A nanobody interface with a ParE-like toxin

An arginine on a helix, flanked by hydrophobic side chains, marks the site considered here on the ParE-like toxin of a type II toxin-antitoxin system from Caenispirillum bisanense. The binder is a nanobody (VHH). All structures and outcomes are computed, so they forecast binding without measuring it.

Target sequence: MTHLVALPRFQKAAKKMRPAEKAALHDAIRAVVADPAVGDMKVGDLAGTRVHKYRYQATQMLLAYSVSDDGGTITLQAIGTHENFYRDLKRD

Starting nanobody: QVQLQESGGGLVQPGGSLRLSCAASGTISDILVLGWYRQAPGKERELVASIWSDGSAKYAESVEGRFTISRDNVKNTLYLQMNSLKPEDTAMYYCRDIITNSWGQGTQVTVSS

Computed backbone of the complex, before any changes:
């Protein structure tokens, strides 16, 4: 089983989610665990970060994560929508 | 927001067994990853075992073969069966929803003759 680590920004966002919203997030996390390459690899300031897009109702959600060099650890970095998502991700 | 409450701690002799329970206020089957952590005096909180919603479990090297994590979706409870207990297992034990960083209040386990 892959090790799963959640960073403080991710945890804060997930804690605020309503049950249906959290269920969609959990399905997105399962997809990332099943295929860590599913998210688009980012470049530049965000090199090493992958972003997996998923839908919750009419909203496209973004899940930022990274995969360790040995593939054994997935670090959940952030969730959000397009507005401010990449700016907030770069800050930390 | 799930609330977590641990129980089942106590004083036990070396080689003994305890079963810890963690009751959840929400539906435990809706929690993707649950974990047991422990903190001994003067040390950092460490992961002991984690279990995914599909039943897959992972253990710290120091407890593998001795501890078993499980979920009971009918009773809405997370368990930690601790066998062959050693003095170094003495700690406050916590359950945690890893995704949301929600913690219980903890239950004390003391292994001493």
């Amino acid at each position: 089983m892959t090790h799963l680590v959640a960073l403080p920004r991710f945890q804060k966002a997930a804690k605020k989610m309503r049950p249906a919203e959290k269920a969609a997030l959990h399905d997105a996390i399962r997809a990332v665990v099943a295929d860590p390459a599913v998210g688009d690899m980012k470049v530049g300031d965000l090199a090493g970060t992958r972003v997996h897009k998923y839908r919750y109702q009419a909203t496209q959600m973004l899940l930022a994560y990274s995969v360790s060099d040995d593939g054994g650890t997935i670090t959940l970095q952030a969730i959000g929508t397009h507005e401010n998502f990449y700016r907030d991700l770069k800050r930390d | 927001q799930v609330q977590l409450q641990e129980s089942g701690g106590g004083l036990v002799q070396p080689g003994g067994s305890l079963r810890l329970s963690c009751a959840a206020s929400g539906t435990i089957s809706d929690i993707l990853v649950l974990g047991w952590y422990r903190q001994a005096p003067g040390k950092e909180r460490e992961l002991v075992a984690s279990i995914w919603s599909d039943g897959s479990a992972k253990y710290a090297e120091s407890v593998e073969g001795r501890f078993t994590i499980s979920r009971d979706n009918v009773k809405n409870t997370l368990y930690l069966q601790m066998n062959s207990l050693k003095p170094e297992d003495t700690a406050m034990y916590y359950c945690r929803d890893i995704i949301t960083n929600s913690w219980g209040q903890g239950t004390q386990v003391t292994v001493s003759s």

Residues are numbered sequentially along each chain, not by an antibody scheme. The nanobody initially places CDR1 against the helix bearing the toxin's H26, I29 and R30. CDR2 reaches from that helix to the toxin's N-terminal strand, and CDR3 lies along the toxin's F10, Q11, A14 and K15. Every mutation is in the nanobody, and each design is compared with its parent, the best design up to that point.

1. D30→S in CDR1 with N101→Q in CDR3 ranks worse than the starting design. In the parent, D30 forms a backbone hydrogen bond with the toxin's H26, and N101 rests against the toxin's Q11. Glutamine keeps the amide but extends its reach, while serine removes a charge. The variant cannot be placed reliably, leaving the cause open.

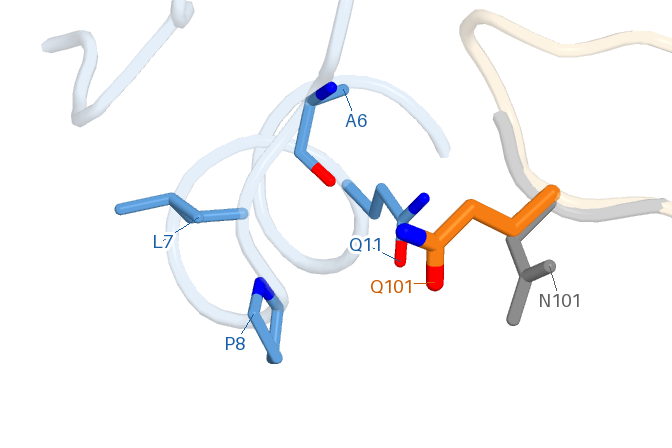
N101→Q laid onto the parent's pose near the toxin's P8 and Q11, with the old side chain gray, the new one orange and target residues blue. Throughout, dashed lines are the polar contacts of just the one model drawn; the text counts only contacts that most of the models share.

2. K58→S in CDR2 with I99→V in CDR3 is predicted to impair binding. The parent's K58 hydrogen-bonds to the backbone of the toxin's M1, and I99 lies against the toxin's F10. Both replacements are shorter and may fall short of these partners, although no dependable structure shows this.

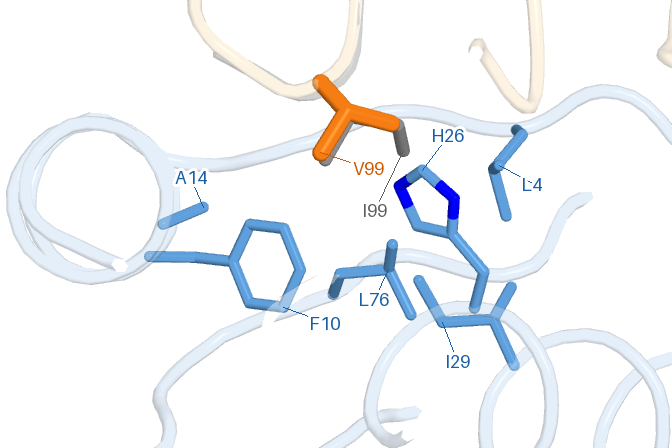
I99→V on the parent's pose, among the toxin's F10, A14, I29 and L76.

3. Pairing I99→V with D30→F is also expected to hurt. The binding geometry is again uncertain. Valine offers the toxin's F10 one carbon less than isoleucine, a plausible shared cause, but the bulky ring introduced near the toxin's H26 could also contribute.

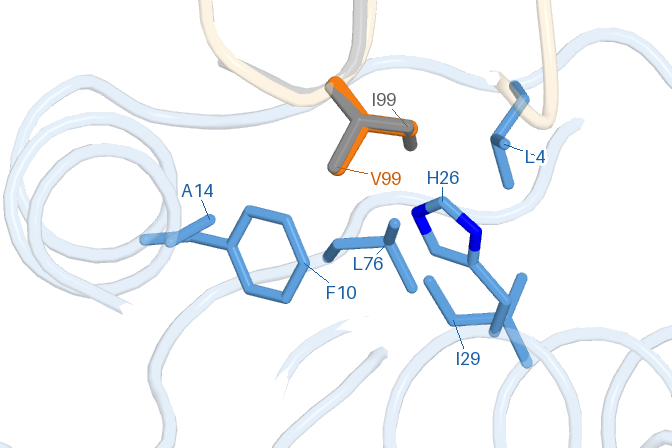
I99→V overlaid on the parent's pose near the toxin's L4, F10 and I29.

4. D30→V and L32→F, both in CDR1, give a predicted loss. The parent's L32 nestles against the toxin's H26, I29 and R30, where a rigid aromatic ring may fit less easily. With no trustworthy pose, this cannot be separated from the effect of replacing D30.

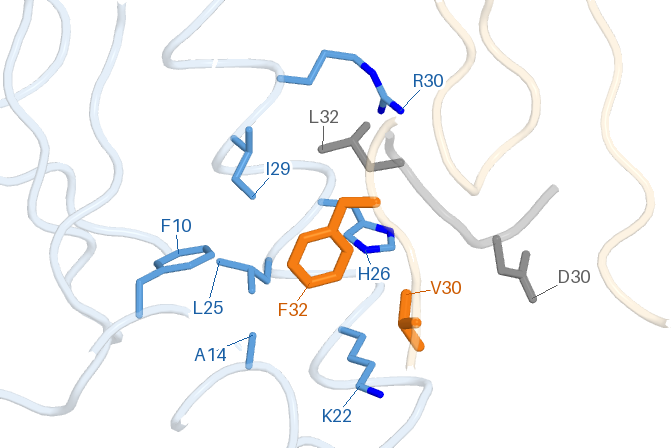
L32→F and D30→V beside the toxin's H26, I29 and R30.

5. W52→I in CDR2 with I98→V in CDR3 ranks better and becomes the parent. Tryptophan spans the toxin's L4 and V33, whereas isoleucine keeps L4, which the nanobody's own V33 now also meets. I98 only grazes the toxin's L4, A6 and Q11, but V98 gains a backbone hydrogen bond with Q11. Reducing bulk may let the loops settle more closely, though neither mutation can be credited alone.

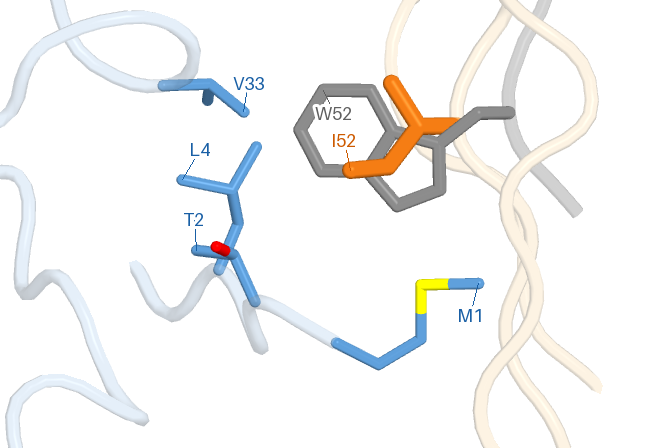
W52→I near the toxin's M1, T2, L4 and V33.

6. L32→I in CDR1 with A57→L in CDR2 is predicted to be harmful. I32 retains the toxin's H26 and R30 but loses I29, suggesting that leucine's branching suits this surface better. L57, like the alanine it replaces, hardly reaches the toxin's M1. New packing between the nanobody's I52 and the toxin's T2 evidently does not compensate.

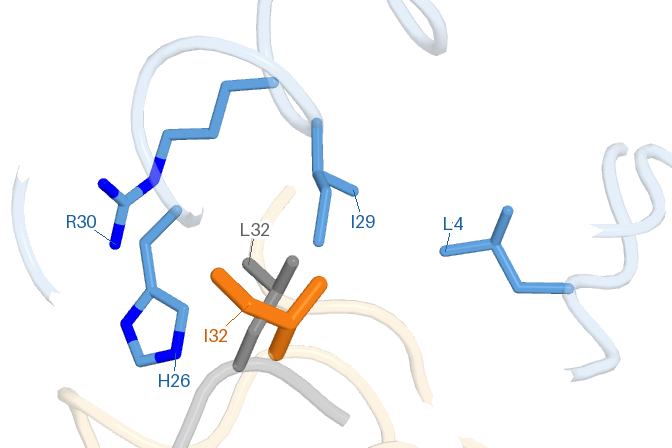
L32→I facing the toxin's H26, I29 and R30.

7. L32→D with V98→T in CDR3 ranks far worse. No credible complex emerges. Aspartate puts a charge where leucine covers the toxin's I29, probably at a cost in shed water despite the nearby R30. Threonine resembles valine in shape but adds polarity at the position whose backbone bonds to the toxin's Q11.

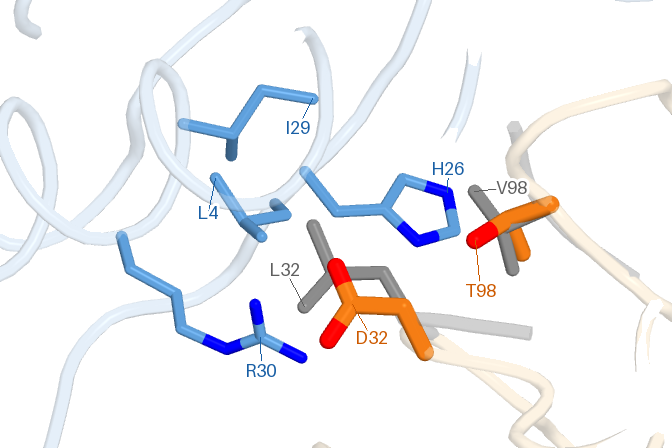
L32→D and V98→T on the parent's pose, with the toxin's L4, H26, I29 and R30.

8. A large predicted loss follows S56→L in CDR2 and T100→H in CDR3. In this parent, S56 lies against the toxin's M1 and T100 against its K15. Both replacements are bulkier, and histidine's ring may sit poorly beside the lysine, but the variant's position is too uncertain to tell.

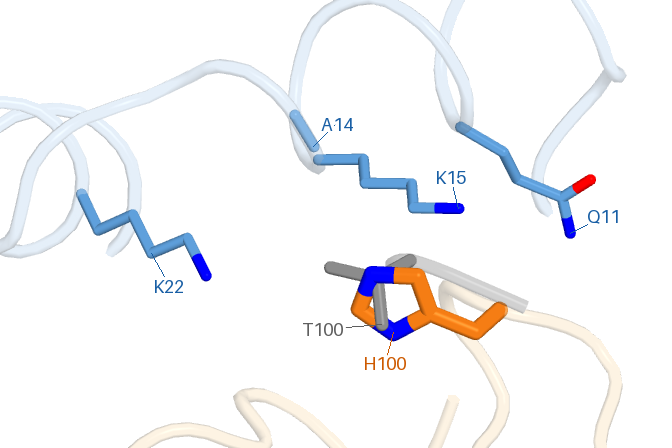
T100→H near the toxin's Q11, A14, K15 and K22.

9. I52→T with N101→R is predicted to impair binding severely. Threonine weakens the hydrophobic surface offered to the toxin's L4. Arginine replaces a compact neighbour of the toxin's Q11 with a long cation, on a helix that already carries lysines. Either could explain why the complex is poorly defined.

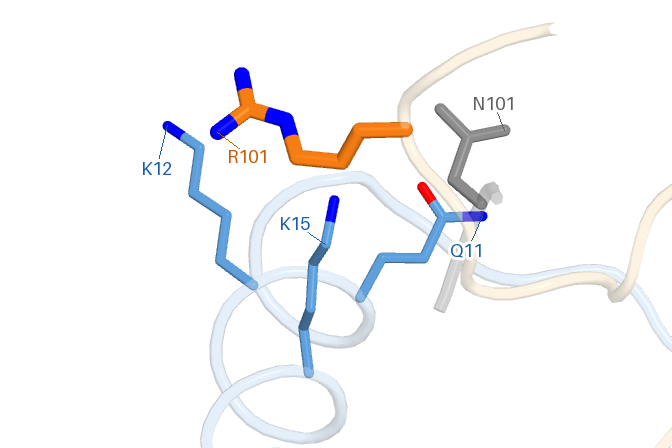
N101→R laid onto the parent's pose by the toxin's Q11, K12 and K15.

10. I52→P with R96→G in CDR3 is expected to hurt greatly. The model finds no convincing arrangement. Proline constrains the backbone and gives up isoleucine's reach toward the toxin's L4. R96 merely brushes the toxin's Q11, so any cost of glycine may come from loosening CDR3.

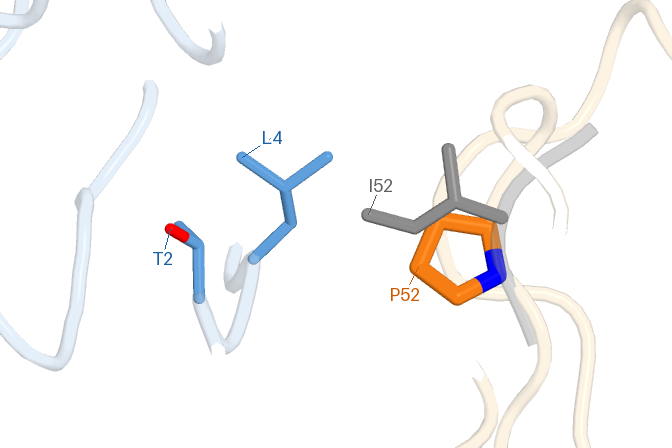
I52→P on the parent's pose beside the toxin's T2 and L4.

11. S53→A in CDR2 with I99→V ranks far below the parent. Alanine lacks the hydroxyl with which S53 can hydrogen-bond to the toxin's R30, and valine again trims the side chain facing the toxin's F10. Both plausibly matter, though no reliable pose is available.

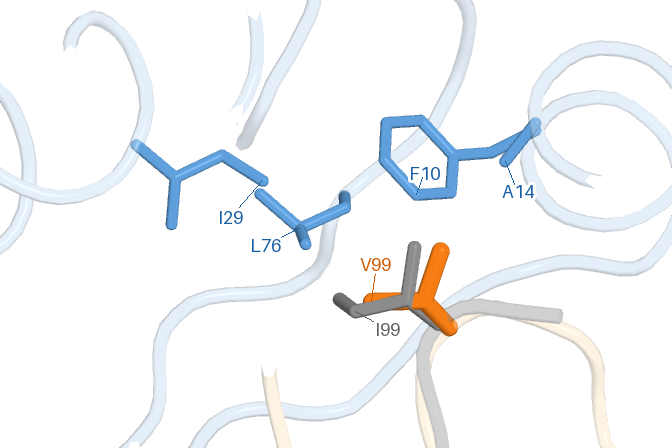
I99→V with the toxin's F10, A14, I29 and L76.

12. The nanobody mutations V33→A in CDR1 and N101→R bring a steep predicted loss. The parent's V33 helps I52 cover the toxin's L4, and alanine would probably leave a gap there. Arginine beside the toxin's Q11 is again a suspect, but the docking remains unresolved.

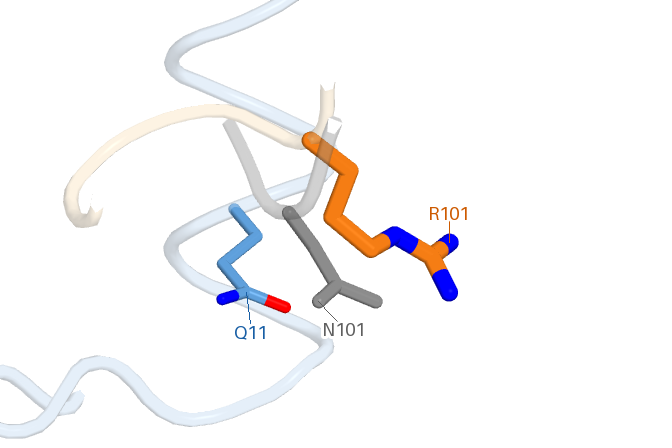
N101→R next to the toxin's Q11.

13. R96→N with N101→T, both in CDR3, is predicted to be very harmful. Both original residues border the toxin's Q11, R96 only marginally. No secure placement is found. Since threonine is small and neutral, added length or charge cannot explain every loss involving position 101.

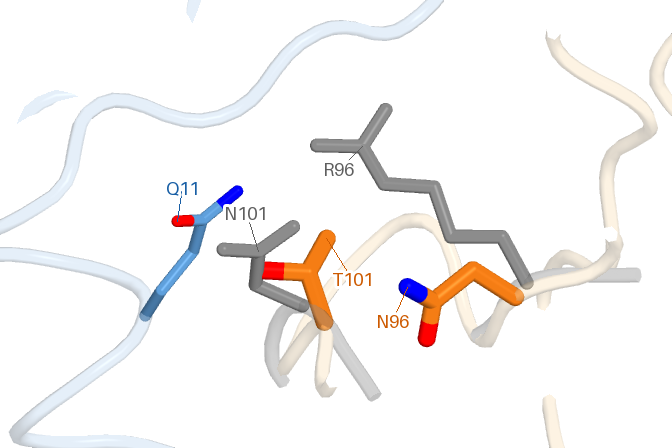
N101→T and R96→N around the toxin's Q11.

14. S50→A in CDR2 with R96→L ranks much worse. The complex cannot be modelled with confidence. S50 scarcely meets the toxin's H3, and R96 is equally peripheral to its Q11, so direct contacts do not explain the result. These residues may instead support the nanobody's loops.

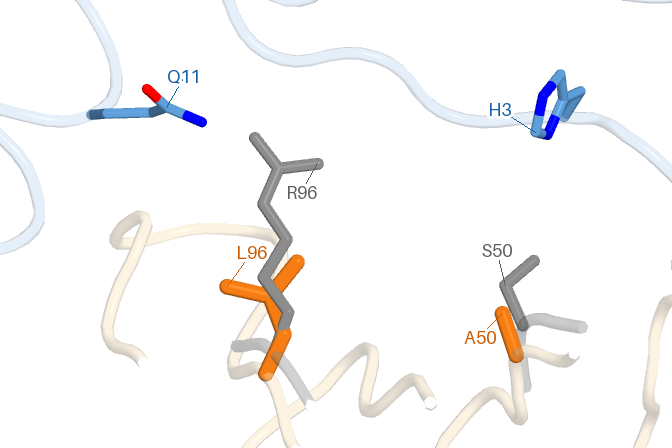
S50→A and R96→L with the toxin's H3 and Q11.

15. S53→D with K58→N, both in CDR2, gives a large predicted gain and is carried forward. Aspartate turns the hydrogen bond with the toxin's R30 into a salt bridge. K58, which in this parent simply leans on the toxin's H3, gives way to an asparagine that both packs against it and hydrogen-bonds to it. The nanobody's I52 also picks up the toxin's T2. Better polar pairing is the likely explanation, although each mutation's share is unknown.

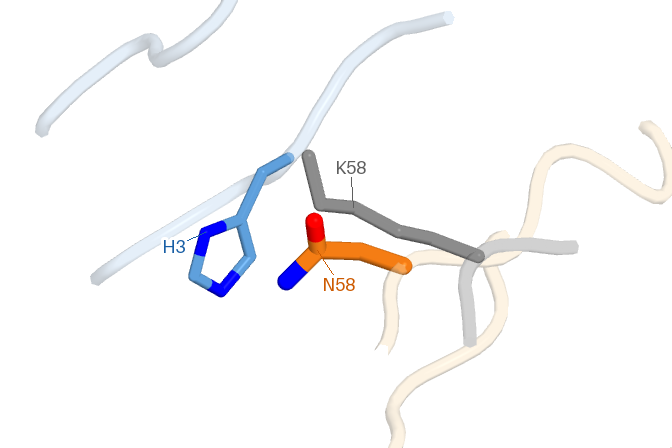
K58→N beside the toxin's H3.

16. I31→E in CDR1 with I52→V ranks far worse than the new parent. I31 only skims the toxin's H26, whereas E31 forms a salt bridge with its K22. Valine, however, nearly loses the packing that I52 makes with the toxin's T2 and L4. An exposed ion pair may be a poor exchange for that close fit.

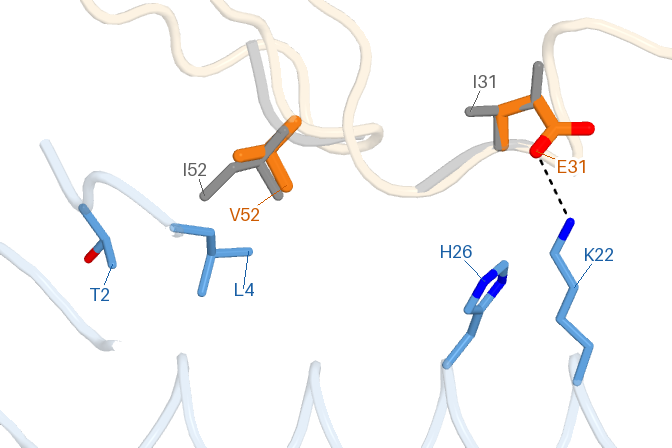
I52→V and I31→E with the toxin's T2, L4, K22 and H26.

17. D54→N in CDR2 with T100→I is predicted to improve binding, and this design becomes the parent. Position 54 stays at the fringe of the toxin's V33. T100 contacts the toxin's K15, while I100 covers A14 as well, plausibly matching alanine's methyl group and lysine's hydrocarbon stem. The nanobody's S56 also gains a hydrogen bond to the backbone of the toxin's T2, so the benefit may arise in either loop.

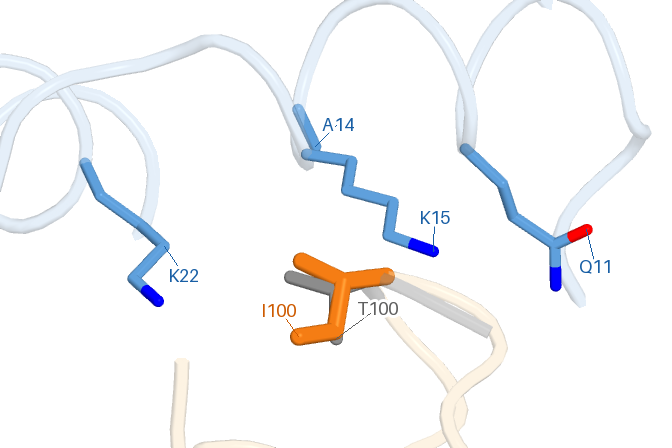
T100→I near the toxin's Q11, A14, K15 and K22.

18. D53→Q with R96→K is expected to hurt badly. Neutral glutamine cannot keep the salt bridge to the toxin's R30. Lysine preserves the charge of R96, at the edge of the toxin's Q11, but not its shape. The lost ion pair is the more obvious suspect, though the variant has no well-defined pose.

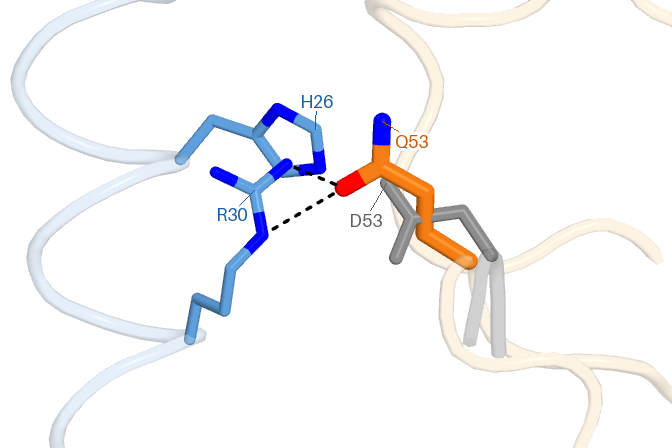
D53→Q facing the toxin's H26 and R30.

19. I99→S with I100→W in CDR3 ranks far worse. Serine withdraws hydrophobic cover from the toxin's F10, and tryptophan may be too large for the place isoleucine occupies against the toxin's A14 and K15. Both readings are tentative because the orientation is unsettled.

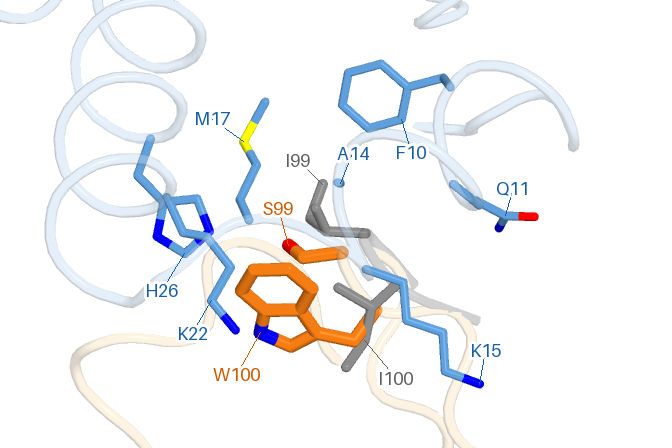
I100→W and I99→S on the parent's pose near the toxin's F10, A14 and K15.

Design 17 is the best overall and ranks far better than the start, with a confidently predicted interface. It carries W52→I, S53→D, D54→N, K58→N, I98→V and T100→I.

Final nanobody: QVQLQESGGGLVQPGGSLRLSCAASGTISDILVLGWYRQAPGKERELVASIIDNGSANYAESVEGRFTISRDNVKNTLYLQMNSLKPEDTAMYYCRDVIINSWGQGTQVTVSS

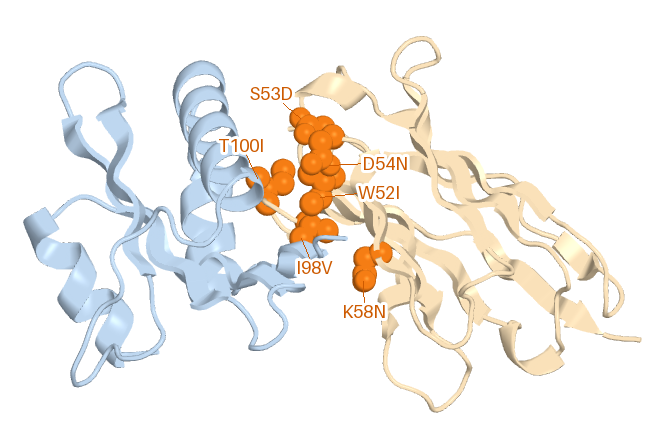
The final complex, with the toxin pale blue, the nanobody pale orange and side chains that differ from the start as orange spheres.

For this target, the predictions favor medium-sized aliphatic side chains supported by well-matched polar contacts. The nanobody's L32 covers the toxin's H26, I29 and R30, while its V33 and I52 share the toxin's L4. In CDR3, I99 meets the toxin's F10 and I100 its A14 and K15. The favored polar residues are aspartate at 53 for the toxin's R30, asparagine at 58 for its H3, and serine at 56 for the backbone of its T2. The toxin's Q11 pairs with the backbone of the nanobody's V98 and lies against N101, while framework L47 adds packing on the toxin's H3.

The predictions argue against shortening the nanobody's I52 or I99, placing large rings at 32, 52 or 100, introducing polar residues at its hydrophobic contacts, or removing the charge at 53. Every design that replaces its D30, R96 or N101 also ranks worse, so these are best retained. Because mutations always come in pairs, each preference for a single position remains an inference.